The target is a RidA family protein from Cellvibrio. Its site combines a helical patch, a short stretch of strand and loops bearing aromatic and charged side chains.

Target sequence: MHKLLLMACLLTATGSFASDSNSIKRHELGSWERDIGYSGITEVNNQLYVSGVACSGKTMEEAVKSCYTNIQDILKKFNLTSEQIIKETIYTTDIDALIKVIPTRKSFFKPGQYPAATWVQVSRLYDPEHLLEVELIVQRN

Starting binder, a 113-residue nanobody: DVQLQASGGGSVQAGGSLRLSCVASQNISNMISVGWYRQVPGSQRERVALIDYNGIYYAGSVEGRFTISRDNAKNSIYLQMNNLKPEDSAVYYCRALGAGLYWGQGTQVTVSS

Backbone model:
């Protein structure tokens, strides 16, 4: 009776510690995130929820190249590739300009390995100087 | 709130140089972006140069002549303006974006031909 009660107490304490530390991982990509109140990436169940990557350029093509280069750099830090992007959402201030540069965006993926995608025009991004913002869900193996 | 104070404007002959400075009341290393804008009376404010986490961007009209920089230790943003032209005459404003959008008061740049 004494040994069973000690074993039950230890199992309960162990369970409490494990559940809190491993539910959601939060990764900071820039120090401004603490000041605004968001995480650059949250990770749960082997999926990374990547906050919008926002980009500028003289043209939409330059902004798209800049965005997807930065996305590749972020993925590389986590040992991930563009084939592991399962959802892509693009918010832009000029959807017609974005459509004209579909080949440029497409070139960042292997043929036949494209994410589920939504592309929409919005009236404004957080920084009015940005042309697009790309939000991702990425699957870790 | 972040307060920005711009200085370094003045009058200069065409071909001359000026250096603008902008001092922030708080640490600028936490900003998403910092930049310089200019405005001629009756026109919209125009982006001149911007630093964000993706790189440095210039208006085509100033590329190769102007250089934006920042010094996080001094909470300062700079614009080095070389080979100035009369069309560069404007009020120049510094800007920072973080948990809010902050503007400095303007500093006048006048370039005579």
């Amino acid at each position: 009776m004494h040994k069973l009660l000690l074993m039950a107490c230890l199992l309960t304490a162990t369970g409490s510690f494990a559940s809190d530390s491993n539910s959601i991982k939060r990764h900071e990509l820039g120090s401004w995130e603490r000041d605004i109140g968001y995480s650059g990436i949250t990770e749960v169940n082997n999926q990374l929820y990547v906050s919008g990557v926002a980009c500028s350029g003289k043209t939409m093509e330059e902004a798209v190249k800049s965005c997807y280069t930065n996305i590749q750099d972020i993925l590389k830090k986590f040992n991930l590739t563009s084939e592991q992007i399962i959802k892509e959402t693009i918010y832009t201030t000029d959807i017609d300009a974005l459509i004209k540069v579909i080949p440029t965006r497409k070139s960042f993926f292997k043929p036949g390995q494209y994410p589920a995608a939504t592309w929409v025009q919005v009236s404004r991004l957080y920084d009015p100087e940005h042309l697009l913002e790309v939000e991702l869900i990425v699957q870790r193996n | 709130d972040v307060q920005l104070q711009a200085s370094g404007g003045g009058s200069v002959q065409a071909g001359g140089s000026l250096r603008l400075s902008c001092v922030a009341s708080q640490n600028i290393s936490n900003m998403i972006s910092v930049g310089w804008y200019r405005q001629v009376p009756g026109s919209q404010r125009e982006r001149v140069a911007l630093i964000d986490y993706n790189g440095i961007y210039y208006a085509g009209s100033v590329e190769g002549r102007f250089t934006i920089s920042r010094d996080n230790a001094k909470n300062s943003i700079y614009l080095q303006m070389n080979n100035l032209k009369p069309e560069d005459s404007a009020v120049y404003y510094c800007r920072a974006l973080g948990a809010g959008l902050y503007w400095g008061q303007g500093t006048q740049v006048t370039v005579s031909s």

Numbering is sequential along each chain, with no antibody scheme. The structures and binding effects here are all model predictions, so experiments could tell a different story. Each design edits the best one so far, called the working design.

## Design 1: N30M

Binder Asn30, in CDR1, hydrogen-bonds to target Ser31 and Asp35 and rests against the latter. How does N30M rate?

Result: Harmful, by prediction. The variant cannot be placed reliably, so its contacts are unknown. Methionine presumably cannot replace the amide's hydrogen bonds.

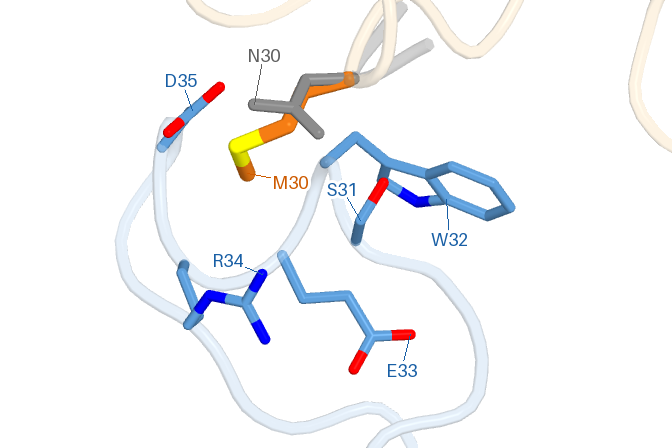
N30M overlaid on the earlier pose near target Ser31 and Asp35, with the old side chain gray, the new orange and target residues blue. Dashes in these pictures mark polar contacts in a single prediction; a bond that most other predictions lack is treated as absent in the text.

## Design 2: N30W

N30W replaces the same polar contact with a bulky ring. Is it worth synthesizing for tighter binding?

Result: No, it is predicted to bind worse. Again no dependable pose emerges. Both losses suggest that this spot prefers a small polar side chain.

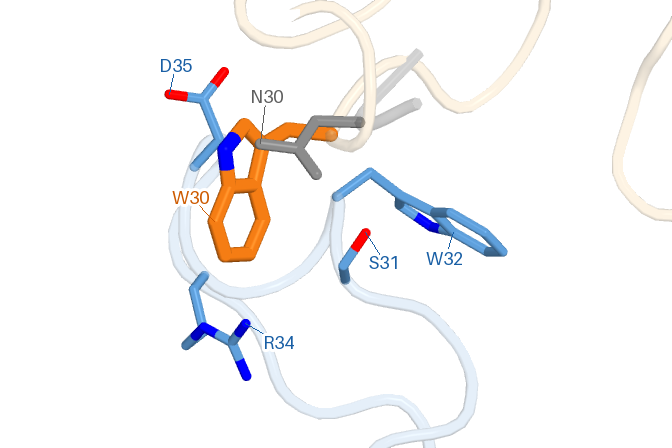
N30W beside target Ser31, Trp32, Arg34 and Asp35.

## Design 3: G55K

Binder Gly55, in CDR2, makes no lasting target contact. Does G55K improve binding?

Result: Yes, a predicted improvement, and it carries forward. Lys55 hydrogen-bonds to target Asn70, so its reach probably helps. Other contacts shift too: binder Asp52 gains a hydrogen bond to target Ser56, while binder Ser33 loses one to target Asp127.

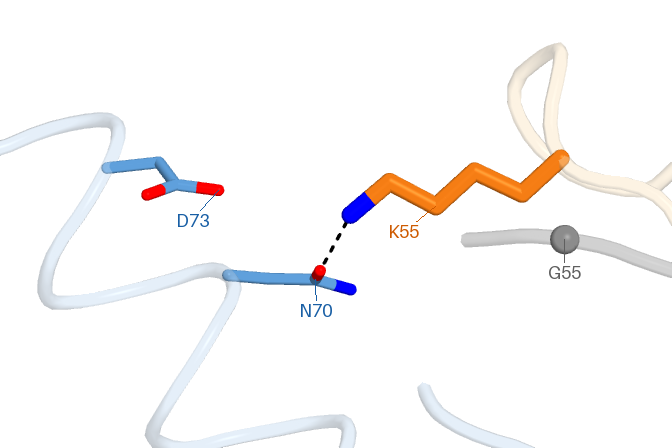
G55K with target Asn70 and Asp73.

## Design 4: Y57L+L97M

Binder Tyr57, in CDR2, now hydrogen-bonds to target Ser66, while CDR3's Leu97 lies against target Tyr126 and Asp127. True or false: Y57L+L97M weakens binding?

Result: False, modelled binding strengthens, and both edits stay. Leu57 settles against target Ser56 and Gly57, Met97 keeps leucine's partners, and binder Ser33 regains its bond. A better fit against the loops may explain the gain, but neither edit can be credited alone.

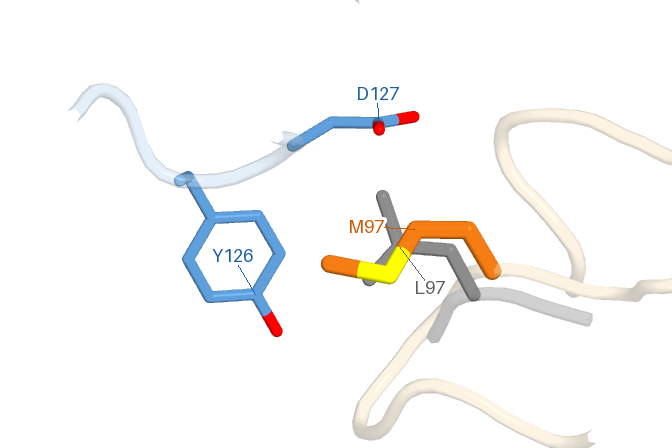
L97M against target Tyr126 and Asp127.

## Design 5: D52N+Y58L

In CDR2, Asp52 hydrogen-bonds to target Ser56 and His130, close to the similarly charged target Asp127. Binder Tyr58 grazes target Lys58. Is D52N+Y58L an upgrade or a downgrade?

Result: A large predicted downgrade. Asn52 keeps the His130 bond but trades Ser56 for the backbone of target Ala54, and Leu58 remains peripheral. Any relief of charge repulsion appears outweighed, though either edit could be responsible.

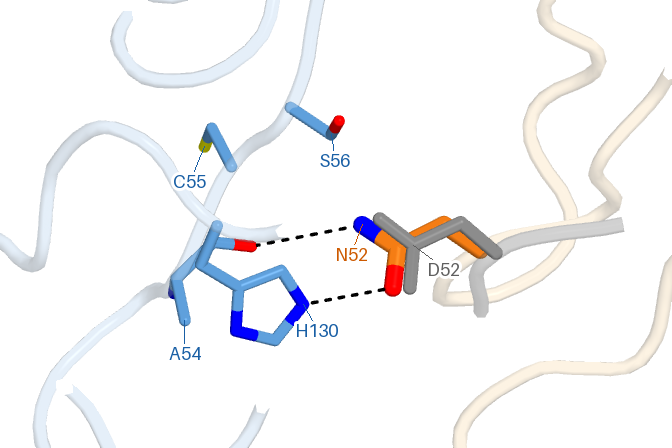
D52N among target Ala54, Cys55, Ser56 and His130.

## Design 6: D52L

D52L removes both the charge of binder Asp52 and the oxygens that bond to target Ser56 and His130. Is it tolerated?

Result: No, computed affinity falls. Leu52 touches target Cys55, and binder Ser33 loses its bond to target Asp127. Hydrophobic contact seems a poor substitute for this polar network.

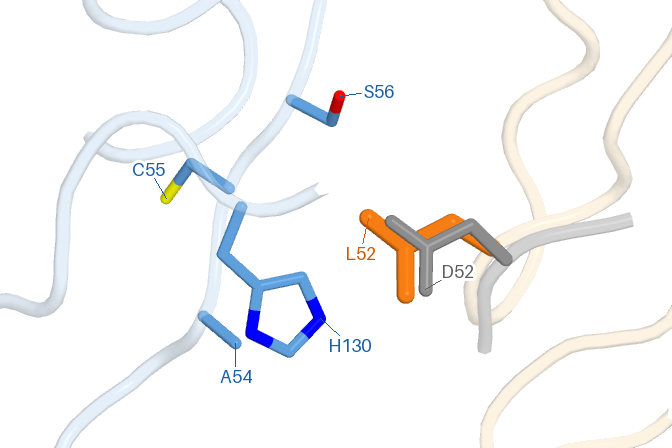
D52L near target Cys55, Ser56 and His130.

## Design 7: L50I+Y53D

In CDR2, Leu50 brushes target Ser56 and Tyr53 leans on target Trp32. How does L50I+Y53D rate?

Result: Harmful to predicted binding. Both new residues keep those partners, but binder Ser33 and Tyr37 lose hydrogen bonds to target Asp127 and Glu129. Aspartate probably covers tryptophan less well than a ring does, although the isoleucine may also contribute.

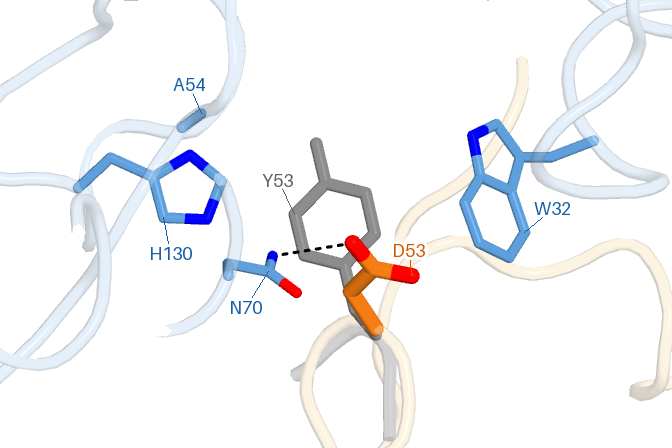
Y53D with target Trp32, Ala54, Asn70 and His130.

## Design 8: L101M

Binder Leu101, in CDR3, has no consistent partner on the target. Is L101M worth synthesizing?

Result: Yes, tighter binding is expected, and it joins the working design. Met101 reaches target Pro128. Its flexible, unbranched chain plausibly fits against the proline ring where leucine cannot.

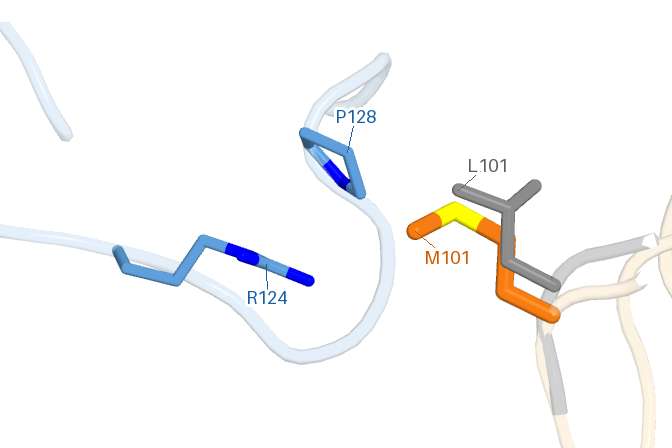
L101M beside target Arg124 and Pro128.

## Design 9: I32V+L50I

CDR1's Ile32 nestles among target Trp32, Ile36 and Tyr126, and binder Leu50 now contacts target Glu129. Does I32V+L50I improve binding?

Result: No, a predicted regression. Val32 retains only Trp32, while Ile50 leaves Glu129 and skims target Ser56. Valine, one carbon smaller, may underfill the hydrophobic cluster, but both positions lose packing.

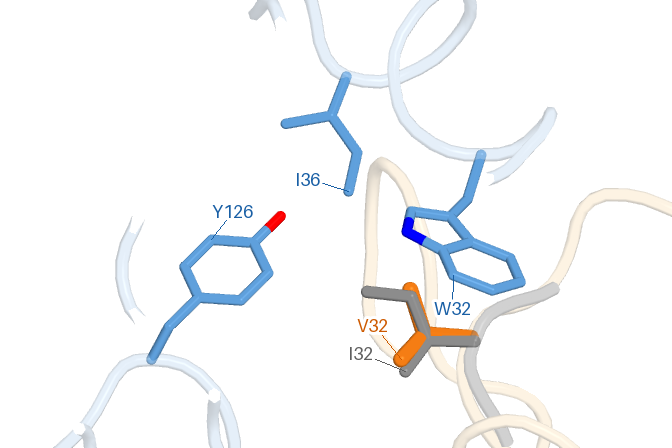
I32V facing target Trp32, Ile36 and Tyr126.

## Design 10: K55G

Binder Lys55 now hydrogen-bonds to target Ser66. True or false: restoring glycine with K55G weakens binding?

Result: True, modelled binding weakens, so lysine stays. Gly55 holds no stable contact, and new bonds from binder Tyr53 and Asn54 to the backbone of target Ala54 apparently cannot compensate. This supports the value of a long polar side chain here.

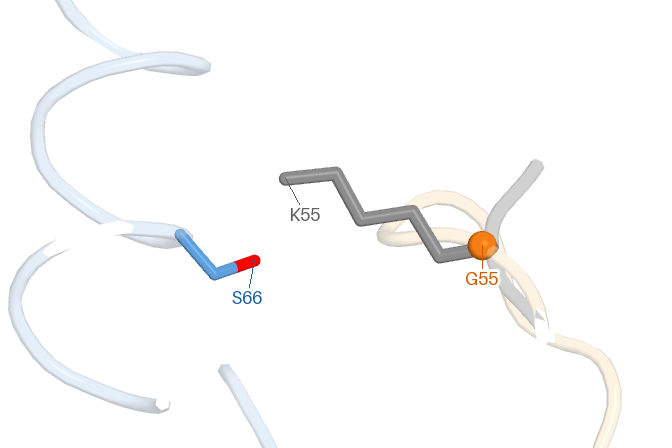
K55G near target Ser66.

## Design 11: I32V+R95K

CDR3's Arg95 forms a salt bridge with target Asp127, while binder Ile32 touches target Trp32, Ile36 and Tyr126. Is I32V+R95K an upgrade or a downgrade?

Result: A steep computed downgrade. Val32 again keeps only Trp32, though Lys95 preserves the bridge. Lost packing may combine with lysine's poorer geometry for gripping a carboxylate, but the pair leaves their shares unresolved.

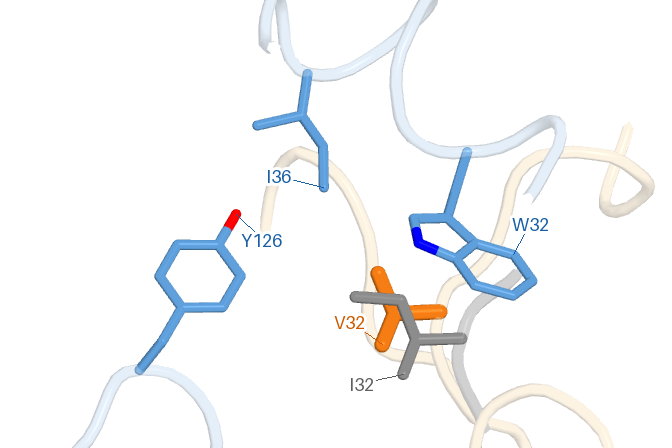
I32V, from this pair, with target Trp32, Ile36 and Tyr126.

## Design 12: Y53W

Binder Tyr53 lies against target Trp32, and Y53W enlarges its ring. Is that tolerated?

Result: Yes, with predicted affinity about unchanged. Trp53 keeps the same partner, so the extra surface seems to add little. The working design retains tyrosine.

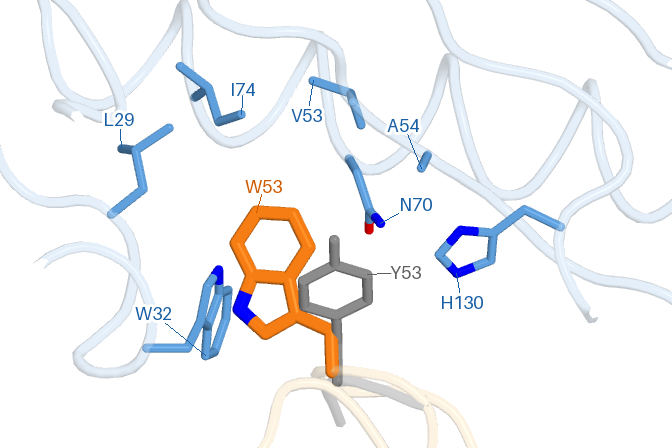
Y53W amid target residues including Trp32, Ala54, Asn70 and His130.

## Design 13: R95W

Binder Arg95 pairs its positive charge with target Asp127. How does the neutral, aromatic R95W rate?

Result: Very harmful, by prediction. Trp95 presses against target Pro128 and Glu129, but the salt bridge disappears and binder Ile32 loses target Ile36. Added packing apparently cannot replace arginine beside this acidic loop.

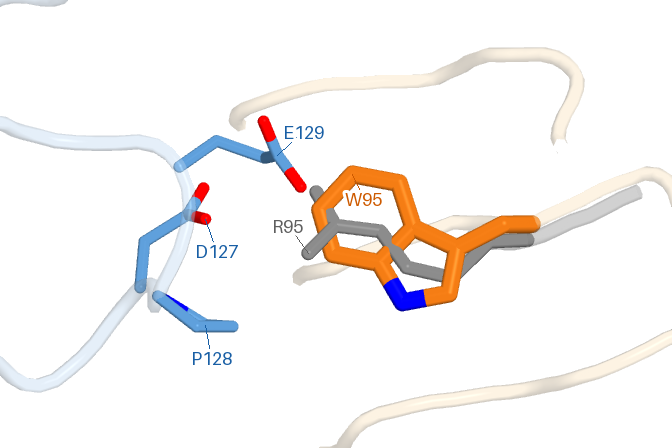
R95W alongside target Asp127, Pro128 and Glu129.

## Design 14: S29F+Y53F

CDR1's Ser29 only just reaches target Ser31, and binder Tyr53 rests on target Trp32. Is S29F+Y53F worth synthesizing?

Result: Probably not, as modelled binding looks unchanged, and neither edit is kept. Phe29 contacts Ser31 and bonds to it through its own backbone, while Phe53 touches target Trp32 and His130. These extra contacts do not explain the flat outcome.

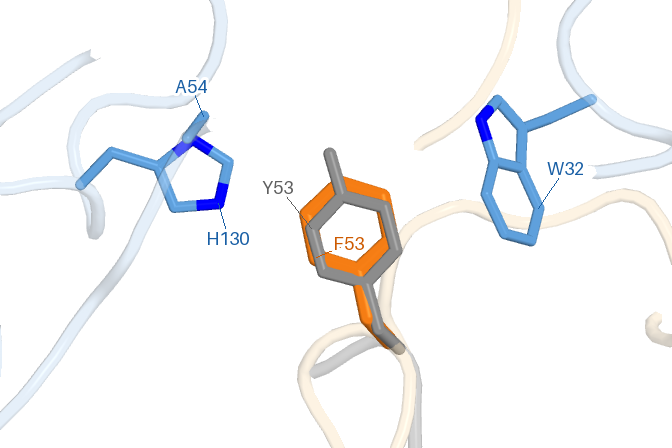
Y53F near target Trp32, Ala54 and His130.

## Design 15: Y58E

Binder Tyr58 makes glancing contact with target Lys58, and Y58E puts a negative charge there. Does it improve binding?

Result: No, a computed regression. Glu58 still hardly reaches the lysine, which loses its salt bridge to binder Glu63. Disturbing that established pair is a plausible cause.

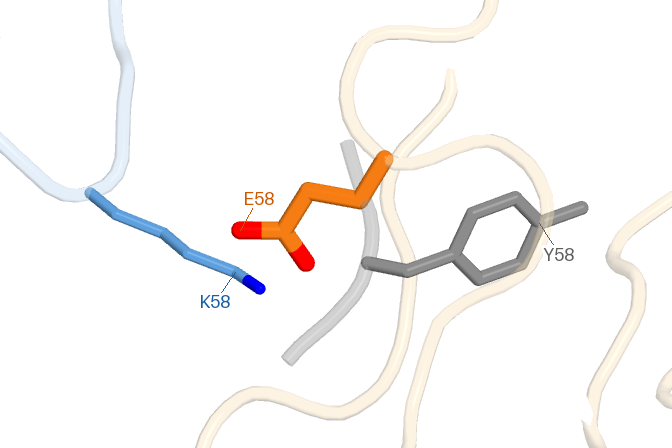
Y58E near target Lys58, with the old binder overlaid on the new pose.

## The final design

The best design overall carries G55K+Y57L+L97M+L101M. It is predicted to bind far better than the start, with moderate confidence in its modelled interface.

Final sequence: DVQLQASGGGSVQAGGSLRLSCVASQNISNMISVGWYRQVPGSQRERVALIDYNKILYAGSVEGRFTISRDNAKNSIYLQMNNLKPEDSAVYYCRAMGAGMYWGQGTQVTVSS

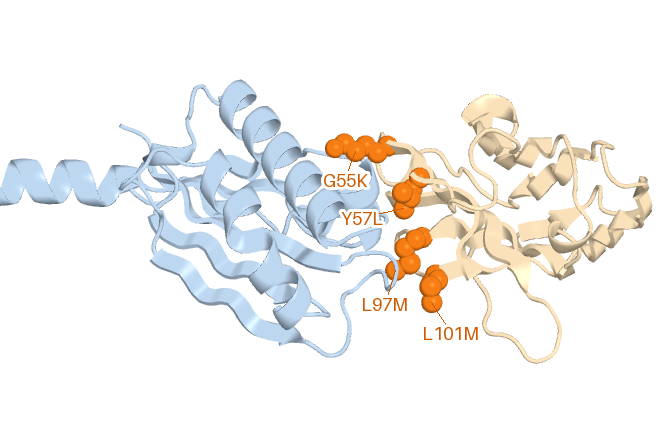
The final complex, with the target pale blue, the binder pale orange and the changed side chains as orange spheres.

## What this target wants

The predictions favor polar partners for the target's acidic loop: binder Arg95 and Ser33 at target Asp127, and framework Tyr37 and Arg47 at target Glu129. Flexible hydrophobic side chains suit the rest of that loop, with binder Met97 on target Tyr126 and binder Met101 on target Pro128.

Around target Trp32, they favor isoleucine at binder position 32 and an aromatic ring at 53, where the choice of ring seems to matter little. Elsewhere on the binder, they favor small polar Asn30 and Asp52, a far-reaching Lys55, and Leu57, whose benefit is seen only together with Met97.

They argue against hydrophobic replacements at binder positions 30, 52 and 95, glycine at 55 and glutamate at 58. Val32, Ile50, Asn52, Asp53, Leu58 and Lys95 also deserve caution in the binder, though the evidence against each comes only from paired edits.